Minibinder designs against a C-deglycosylation enzyme beta subunit

The target is the C-deglycosylation enzyme beta subunit from Intrasporangiaceae.

Target sequence: MGWELREDALGAAPRGFSLRVGLPWMRSLPLSCVLQLAVTIDGRRLSDTDLRVRLHGLERSLTELAASTEWWFVQDRLVVTGPLDVCHGREHEVEVSMQLLLPYLSAGPGQAAVLPFQLRRRLRLGDSTHPGTFRDVS

Starting binder: HLFKKLSKKEKKLLKIFKNITKDFKEELEEEYKEKNEDFDEEEYEYYFKKKYKKLAEIFKNIIESMGFGNSFFSFVDDNLYDEFFQ

Here is the predicted structure of the unmutated complex.
Amino acid sequence: MGWELREDALGAAPRGFSLRVGLPWMRSLPLSCVLQLAVTIDGRRLSDTDLRVRLHGLERSLTELAASTEWWFVQDRLVVTGPLDVCHGREHEVEVSMQLLLPYLSAGPGQAAVLPFQLRRRLRLGDSTHPGTFRDVS
Amino acid sequence: HLFKKLSKKEKKLLKIFKNITKDFKEELEEEYKEKNEDFDEEEYEYYFKKKYKKLAEIFKNIIESMGFGNSFFSFVDDNLYDEFFQ
Repeated sequence: MGWELREDALGAAPRGFSLRVGLPWMRSLPLSCVLQLAVTIDGRRLSDTDLRVRLHGLERSLTELAASTEWWFVQDRLVVTGPLDVCHGREHEVEVSMQLLLPYLSAGPGQAAVLPFQLRRRLRLGDSTHPGTFRDVS
Repeated sequence: HLFKKLSKKEKKLLKIFKNITKDFKEELEEEYKEKNEDFDEEEYEYYFKKKYKKLAEIFKNIIESMGFGNSFFSFVDDNLYDEFFQ
């Protein structure tokens, strides 16, 4: 269970870092079902207002996710960027947390199930910035 | 019975996992029936077991990230498997 954050998931970006994140669920979900997305690098939690999310070439702020009509497919990598410089040649402790709303599943009368996910891995700055260099299909 | 020794948080999580597994099983049955003209219960059971293993790994990771022990995961896995296969 390491396909959500692969070895080359962490990269450098013009605005600091980029991080490719695989869907931690077995079924594709609307992007509006991704709640409380947060990224922590080396113990430093990025501000929600600093994070940008790109999927299929379209970049969004975290507040724009709720209105998105786009789907995060099981083979897709969500690209999260933020203004924190990462050092080449070092491992960084990366943590991604989110909640996934499962709209097809009841948690009680009139309530959909929401599941917490926490992805944690030590990552070295990779040479690849391509979201498609790794795909989790199965 | 280990179930009666579970904390309130563990019982709540188990109920959510049971609901997810039930929904997952129902969807797989529909998917299998759409792809196969003849329904073979033994073939379906092997098909479901393979897909269930992936779901169980996700449950394990959630349990670990919330700080619960491996004994709870083993209990959850056994309970869900027995409930939906036997």

All structures are computed, and every statement about binding is a prediction rather than a measurement.

Design 1. Mutating the binder with p.Ile20Tyr/p.Lys54His/p.Asn61Trp/p.Met66Tyr leaves its predicted hold looser than that of the current lead, the starting sequence. In the lead, Ile20 of helix 1 rests against target Trp25 and Leu105. From helix 2, Lys54 meets target Met26, Asn61 grazes Met1 and Met66 meets Pro116. Four aromatic rings may be too bulky here, but the variant cannot be placed reliably, so its contacts are unknown.

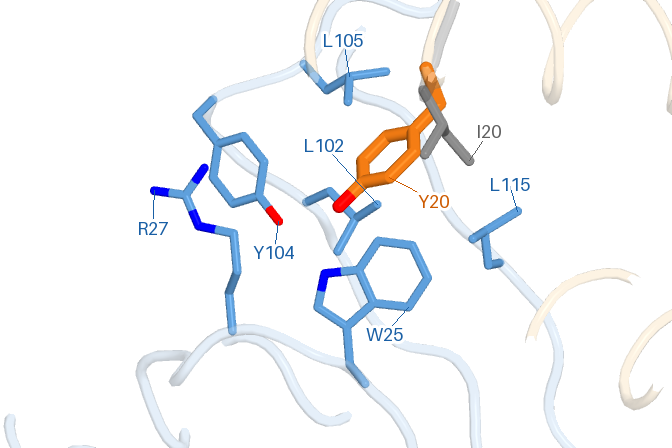
p.Ile20Tyr overlaid on the lead's pose near target Trp25 and Leu105, with the old side chain gray, the new one orange and target residues blue. Each close-up shows one of several predicted models, with close polar atoms joined by dashes; the text counts only contacts that most of the models share.

Design 2. Think of p.Phe24Met/p.Leu55Ala/p.Ser65Ala as a predicted downgrade to binding. Binder Phe24 and Leu55 both lie against target Met26 in the lead, and Ser65 touches target Gln118. No dependable pose emerges. Losing a ring and most of a leucine plausibly strips hydrophobic cover from Met26.

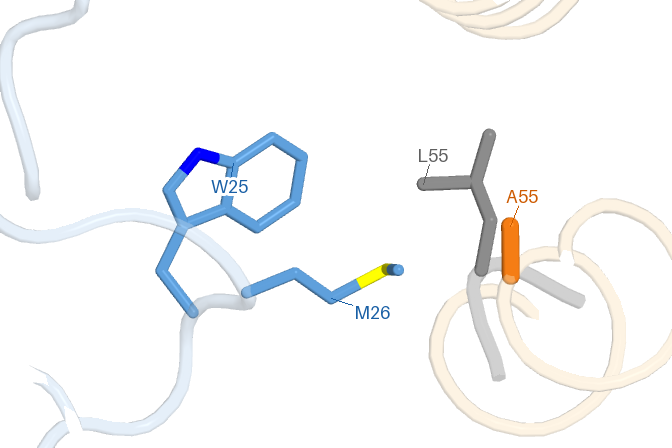
p.Leu55Ala overlaid on the lead's pose, with target Trp25 and Met26.

Design 3. In the calculations, p.Glu27Asp/p.Leu55Val/p.Glu57Leu/p.Ile62Met appears to compromise binding. The lead's Glu27 forms a salt bridge with target Arg27, and its Ile62 sits against target Leu115 and Phe117, while Glu57 only brushes Met1. Aspartate keeps the charge with less reach, and valine likewise shortens binder position 55. Either could matter, though the uncertain pose leaves this open.

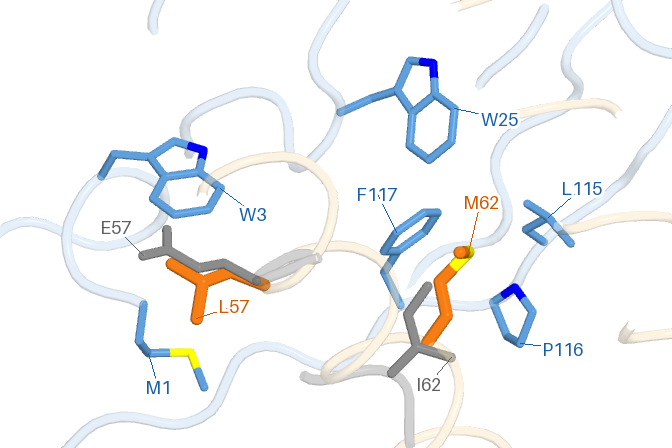
p.Ile62Met and p.Glu57Leu, with target Met1, Trp3, Leu115 and Phe117.

Design 4. One would expect the p.Phe24Asp/p.Lys54Met/p.Glu57Ala/p.Ile62Val variant to bind more weakly than the current lead. Aspartate puts a charge where the binder's phenylalanine covers target Met26, a likely penalty beside a nonpolar side chain. The model finds no convincing arrangement, and the other mutations cannot be judged separately.

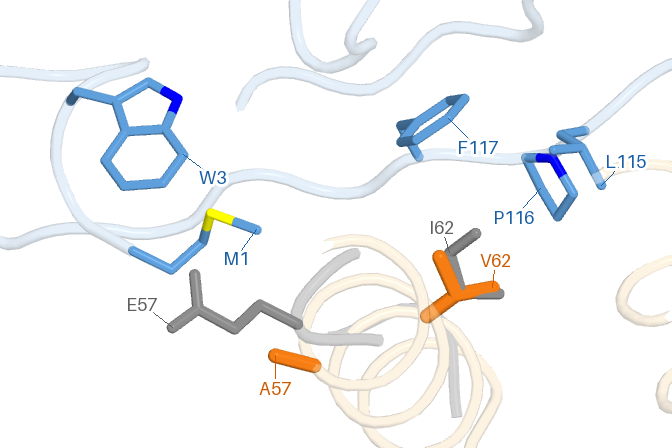
p.Ile62Val and p.Glu57Ala overlaid on the lead's pose, with target Met1, Trp3, Leu115 and Phe117.

Design 5. The binder is altered by p.Glu27Asn/p.Lys51Ile/p.Glu57Arg, and its predicted grip loosens. Binder Lys51 and Glu57 are marginal in the lead, just reaching target Met26 and Met1, respectively. Neutral asparagine cannot keep the salt bridge to target Arg27, which is a possible cause, although no trustworthy pose is available to check.

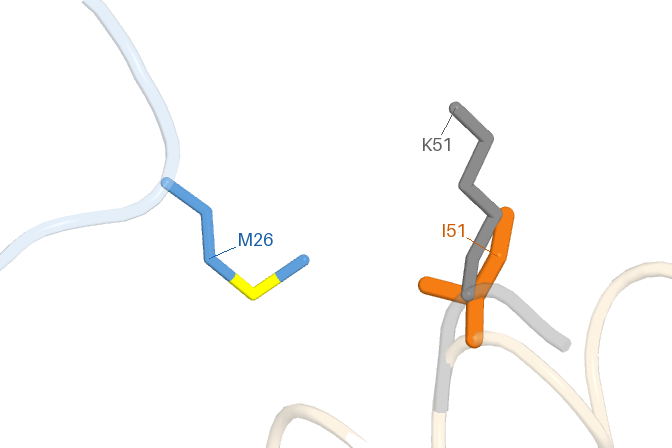
p.Lys51Ile overlaid on the lead's pose, beside target Met26.

Design 6. It would seem that p.Lys51Leu/p.Lys54Tyr/p.Glu57Val/p.Ile58Trp leaves predicted affinity lower. All four mutations fall on helix 2, where the lead's Ile58 nestles against target Trp25 and Met26. Tryptophan there, with tyrosine one turn away, could crowd this patch. The variant's placement is unresolved, so a clash remains conjecture.

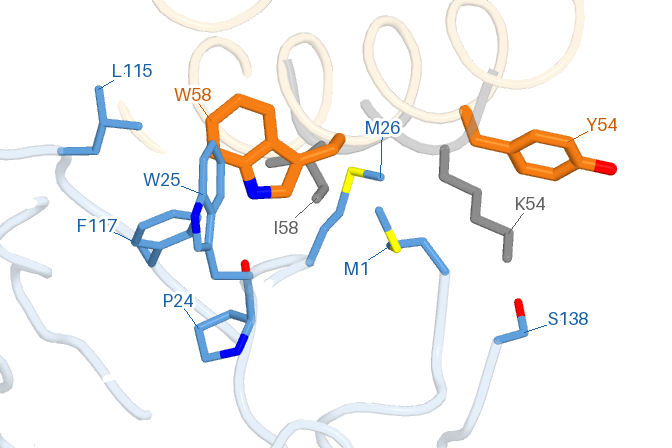
p.Lys54Tyr and p.Ile58Trp overlaid on the lead's pose, with target Pro24, Trp25, Met26 and Phe117.

Design 7. The set p.Phe24Arg/p.Lys54Glu/p.Asn61Arg/p.Met66Arg leaves the modelled hold looser than the current lead's. Arginines replace the nonpolar binder side chains that meet target Met26 and Pro116, and the charge at binder position 54 is reversed. Charged groups are costly to bury without partners, which may explain why no credible complex forms.

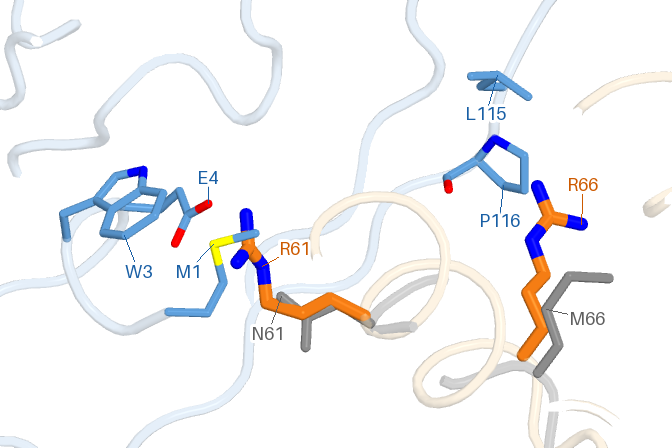
p.Met66Arg and p.Asn61Arg overlaid on the lead's pose, with target Met1, Trp3, Glu4 and Pro116.

Design 8. Think of p.Asp23Glu/p.Glu57Asn/p.Ile58Leu/p.Asn61Phe as a step down in computed binding. The lead's Asp23 lies against target Leu105, and glutamate still offers that nonpolar residue an acid. Leucine at binder position 58 keeps the size but changes the branching next to target Trp25 and Met26. The pose is too uncertain to reveal a cause.

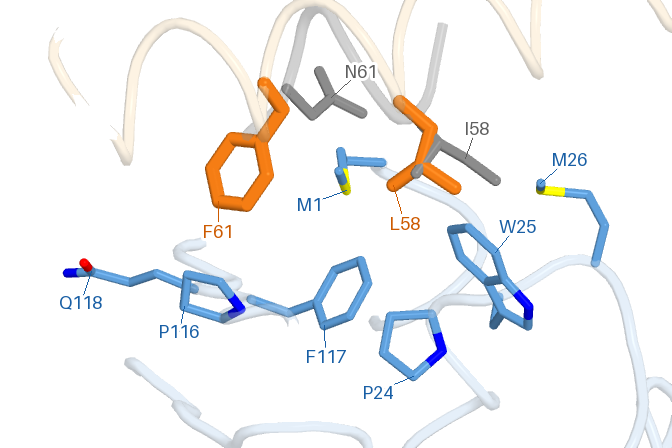
p.Ile58Leu and p.Asn61Phe, with target Met1, Trp25, Met26, Phe117 and Gln118.

Design 9. As modelled, p.Ile20Leu/p.Glu27Gln/p.Leu55Gln/p.Ile58Val appears to compromise binding. Binder positions 20 and 58, both touching target Trp25 in the lead, change only modestly. The glutamines, however, remove the charge facing target Arg27 and bring a polar amide toward Met26. Several small losses may add up, but the variant's contacts cannot be read with confidence.

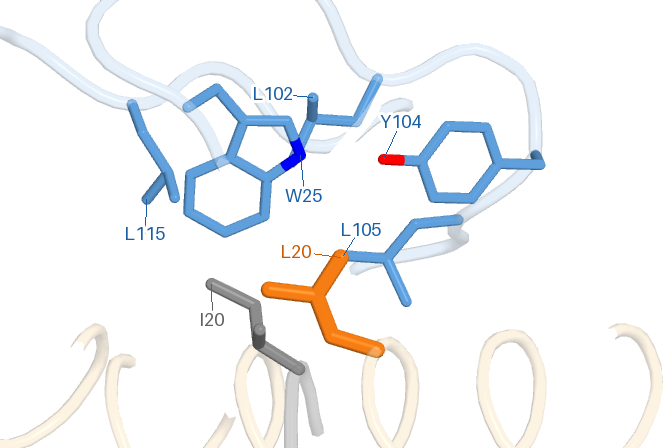
p.Ile20Leu, with target Trp25, Tyr104, Leu105 and Leu115.

Design 10. One would expect the p.Asn19Phe/p.Phe24Val/p.Leu55Trp/p.Ile62Tyr variant to bind less tightly than the current lead. Binder Asn19 only skims target Leu105 and Ser106 in the lead. The other mutations reshape established contacts, shrinking one neighbor of target Met26, enlarging another, and putting a large ring by Leu115 and Phe117. Poor shape matching is a reasonable guess, with no settled pose to confirm it.

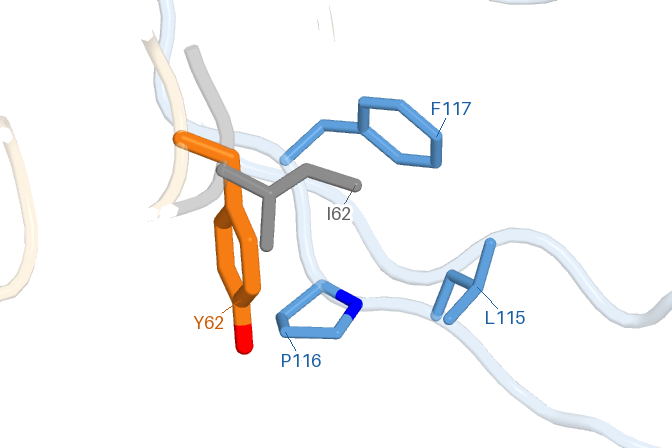
p.Ile62Tyr overlaid on the lead's pose, with target Leu115, Pro116 and Phe117.

Design 11. The binder is altered by p.Ile20Phe/p.Glu27Ile/p.Glu57Tyr/p.Ile58Met, which loosens its computed grip. Both binder isoleucines that meet target Trp25 are replaced, and the acid paired with target Arg27 disappears. The docking is again unreliable. A more hydrophobic face alone does not appear to be enough.

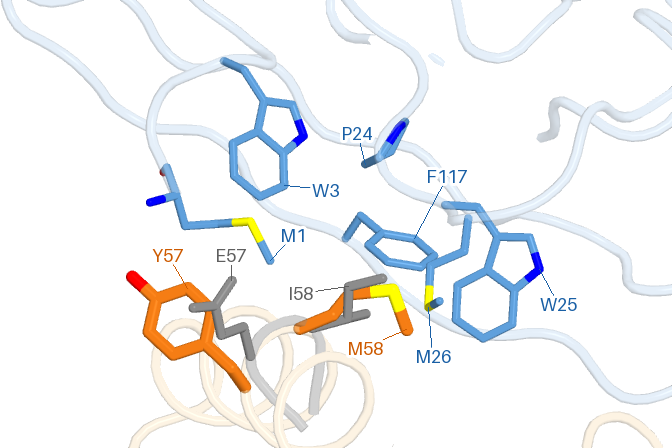
p.Ile58Met and p.Glu57Tyr overlaid on the lead's pose, with target Met1, Trp3, Trp25 and Met26.

Design 12. It would seem that p.Ile16Leu/p.Asp23Phe/p.Ile62Val/p.Ser65Thr leaves predicted affinity much higher. Binder Leu16 reaches target Ala113, where isoleucine only grazed Leu115. Phe23 trades aspartate's contact with target Leu105 for Arg27 and Tyr104, both suitable partners for an aromatic ring. Val62 keeps target Leu115 and Phe117. Thr65 extends serine's Gln118 contact to target Pro116 and Phe117 and hydrogen-bonds to the Gln118 backbone, offering this strand both a methyl and a hydroxyl. Binder Phe24 also gains target Trp25 and Arg27, and Lys54 gains Trp3. Credit belongs to the set, especially since Val62 also appears in the weaker design 4. All four mutations carry forward into the new lead.

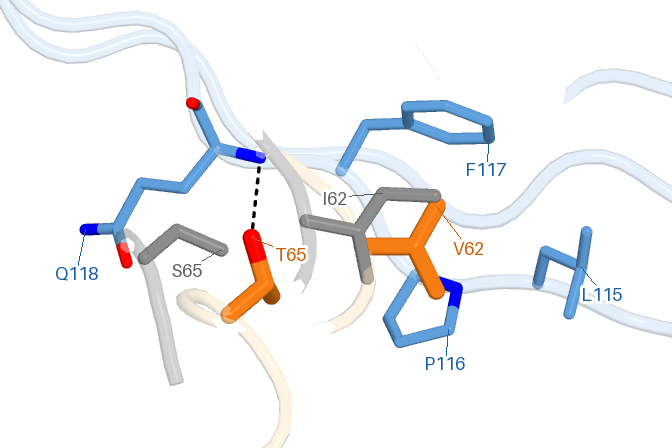
p.Ile62Val and p.Ser65Thr, with target Leu115, Pro116, Phe117 and Gln118.

Design 13. The set p.Leu2Phe/p.Leu14Tyr/p.Lys54Arg/p.Tyr81Ser leaves the predicted hold tighter than the current lead's. Binder Arg54 retains lysine's contacts with target Trp3 and Met26, adding a salt bridge to Glu4 and a hydrogen bond to the Leu23 backbone. Its long guanidinium-tipped side chain can serve several partners at once. Binder Ile58 gains target Pro24 and loses Trp3, while Asn61 loses Met1. The other mutated positions make no lasting target contact, so arginine is the likeliest contributor, though it is not tested alone. This becomes the current lead, with all four mutations.

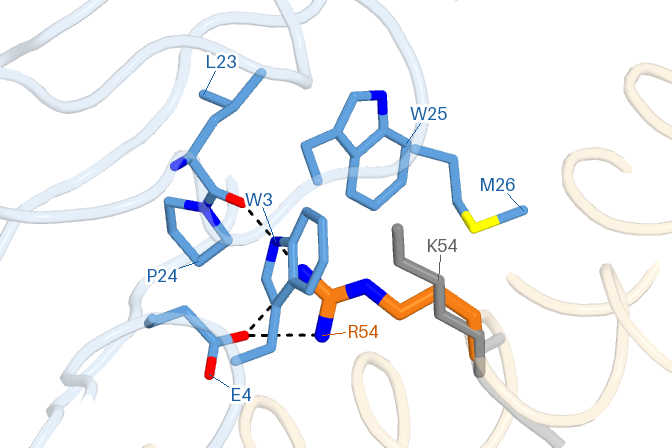
p.Lys54Arg, with target Trp3, Glu4, Leu23 and Met26.

Design 14. Think of p.Leu13Gln/p.Phe23Glu/p.Glu27Lys/p.Val62Leu as a large downgrade to predicted binding. Binder Glu23 only brushes target Tyr104 and Leu105, giving up the ring's packing against Arg27 and Tyr104. Lys27 loses the salt bridge and presents a like charge to target Arg27. Gln13 drops a faint contact with target Leu115, and Leu16 leaves Ala113. Binder Leu62 adds target Pro116, but the losses along helix 1 probably dominate.

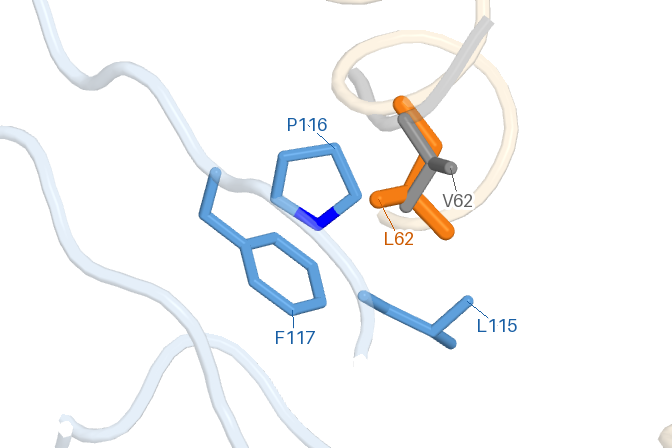
p.Val62Leu, with target Leu115, Pro116 and Phe117.

Design 15. By computation, p.Lys12Glu/p.Glu27Asn/p.Ile58Ala/p.Glu83Leu appears to compromise binding. Binder Glu12 loses lysine's hydrogen bond to the target Ala107 backbone, and Asn27 loses the salt bridge. Ile58 spans target Pro24, Trp25, Met26 and Phe117, whereas alanine reaches only Trp25, probably leaving a gap. Position 83 stays off the interface. New contacts from binder Phe23 to target Leu105 and binder Asn61 to target Phe117 do not appear to compensate.

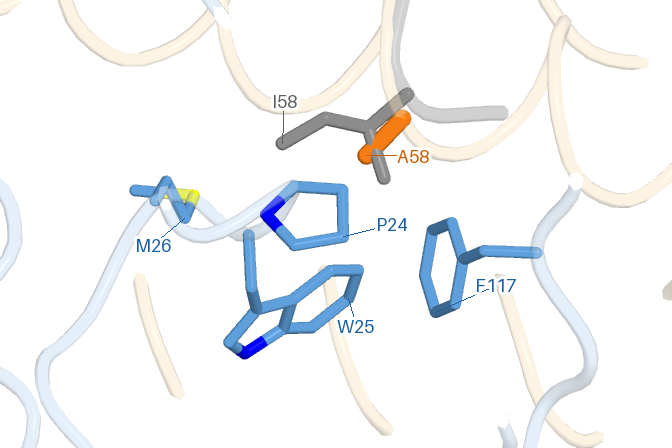
p.Ile58Ala, with target Pro24, Trp25, Met26 and Phe117.

Design 16. One would expect the p.Phe3Glu/p.Glu27Asn/p.Ile58Ala variant to bind far more weakly than the current lead. The losses at binder positions 27 and 58 repeat those of design 15, and this time the pose shifts. Binder Phe24 parts from target Trp25 and Arg27, and Lys51 from Met26. Binder position 3, in a loop, has no steady target contact as either residue, so the contacts do not explain why this variant shifts and falls further.

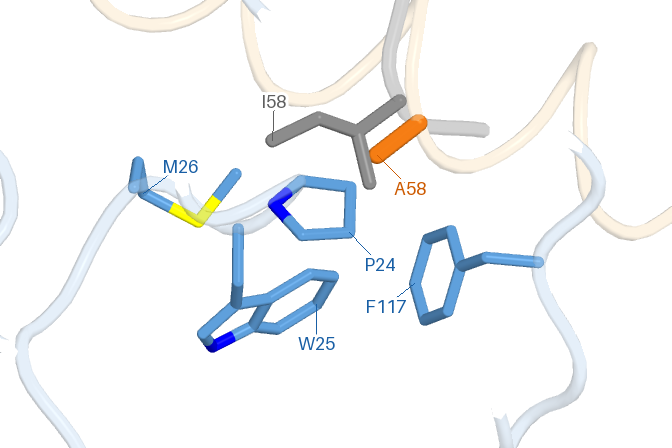
p.Ile58Ala in this variant, beside target Pro24, Trp25, Met26 and Phe117.

Design 17. The binder is altered by p.Lys12Gln/p.Arg54Gln/p.Asn61Ser/p.Val62Ile, and its modelled grip slackens. Shorter and uncharged, binder Gln54 keeps only target Met26, losing Trp3, the Glu4 salt bridge and the Leu23 backbone bond. Gln12 loses the hydrogen bond to target Ala107. Ser61 touches target Met1 instead of bonding to the Gln118 backbone. Ile62 keeps valine's partners, while Ile58 loses target Pro24. The missing polar interactions are the most plausible explanation.

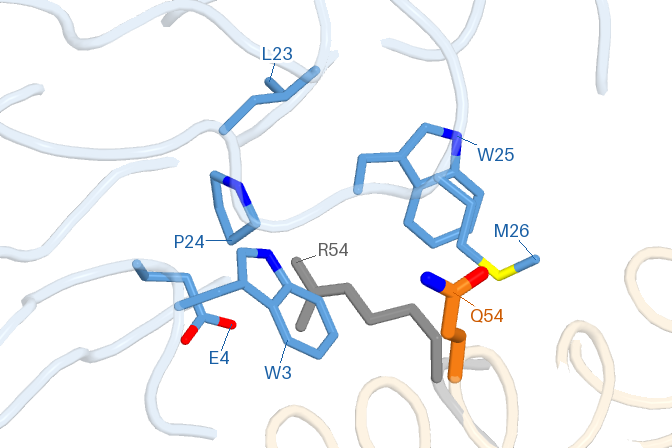
p.Arg54Gln, with target Trp3, Glu4, Leu23 and Met26.

Design 18. It would seem that p.Asn19Lys/p.Lys35Glu/p.Phe59Met leaves predicted affinity higher. Binder Asn19 has no steady partner in the current lead, whereas the longer lysine reaches the backbone of target Ser106 and forms a hydrogen bond. Binder positions 35 and 59 make no persistent target contact before or after. The new bond may account for the gain, though indirect effects cannot be excluded. All three mutations are kept.

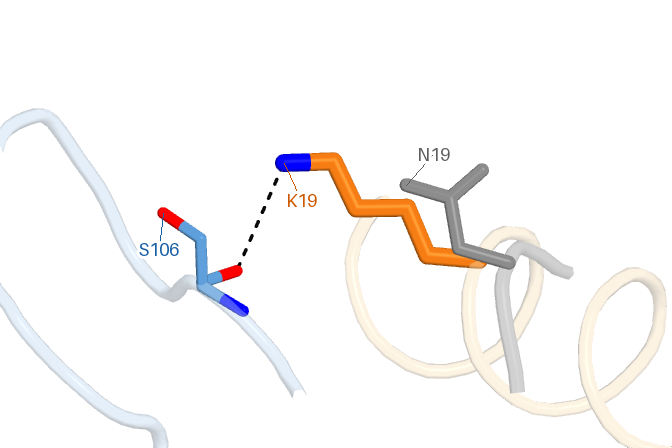
p.Asn19Lys, beside target Ser106.

The best overall is design 18, which combines the mutations of designs 12, 13 and 18. Its interface is modelled with confidence, and its predicted binding is far better than that of the starting binder.

Final sequence: HFFKKLSKKEKKLYKLFKKITKFFKEELEEEYKEENEDFDEEEYEYYFKKKYKRLAEIMKNVIETMGFGNSFFSFVDDNLSDEFFQ

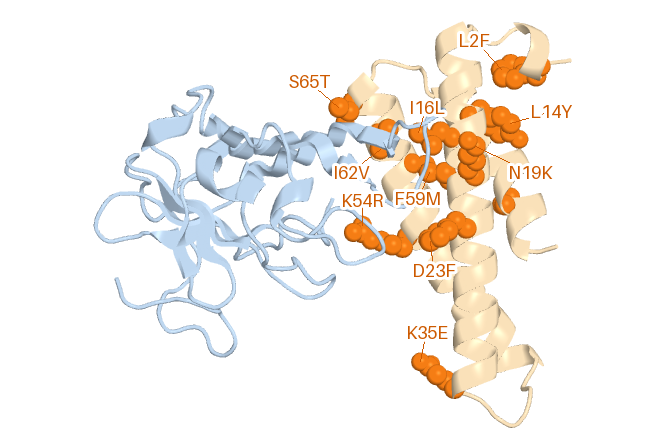
The final complex, with the target pale blue, the binder pale orange and side chains that differ from the start as orange spheres.

The predictions favor a nonpolar core built around target Trp25 and Met26, covered by binder Ile20, Phe24, Leu55 and Ile58, with Ile58 also reaching Pro24 and Phe117. Beside it, they favor an aromatic ring at binder position 23 against target Arg27, Tyr104 and Leu105. Along the target strand from Ala113 to Gln118, the preferred set is Leu16, a compact Val62, Thr65 and Met66.

Around this core, the models favor polar side chains with specific partners. Binder Glu27 pairs with target Arg27, and Arg54 engages both target Glu4 and the Leu23 backbone. Lys19 bonds to the backbone of target Ser106, and Asn61 and Thr65 to that of Gln118.

The predictions disfavor sets that remove the acid at binder position 27, put a charge at 24, return an acid to 23, shrink 58 to alanine, shorten Arg54, or load the core with larger rings. Every design changes several residues at once, so these preferences are inferences from combinations.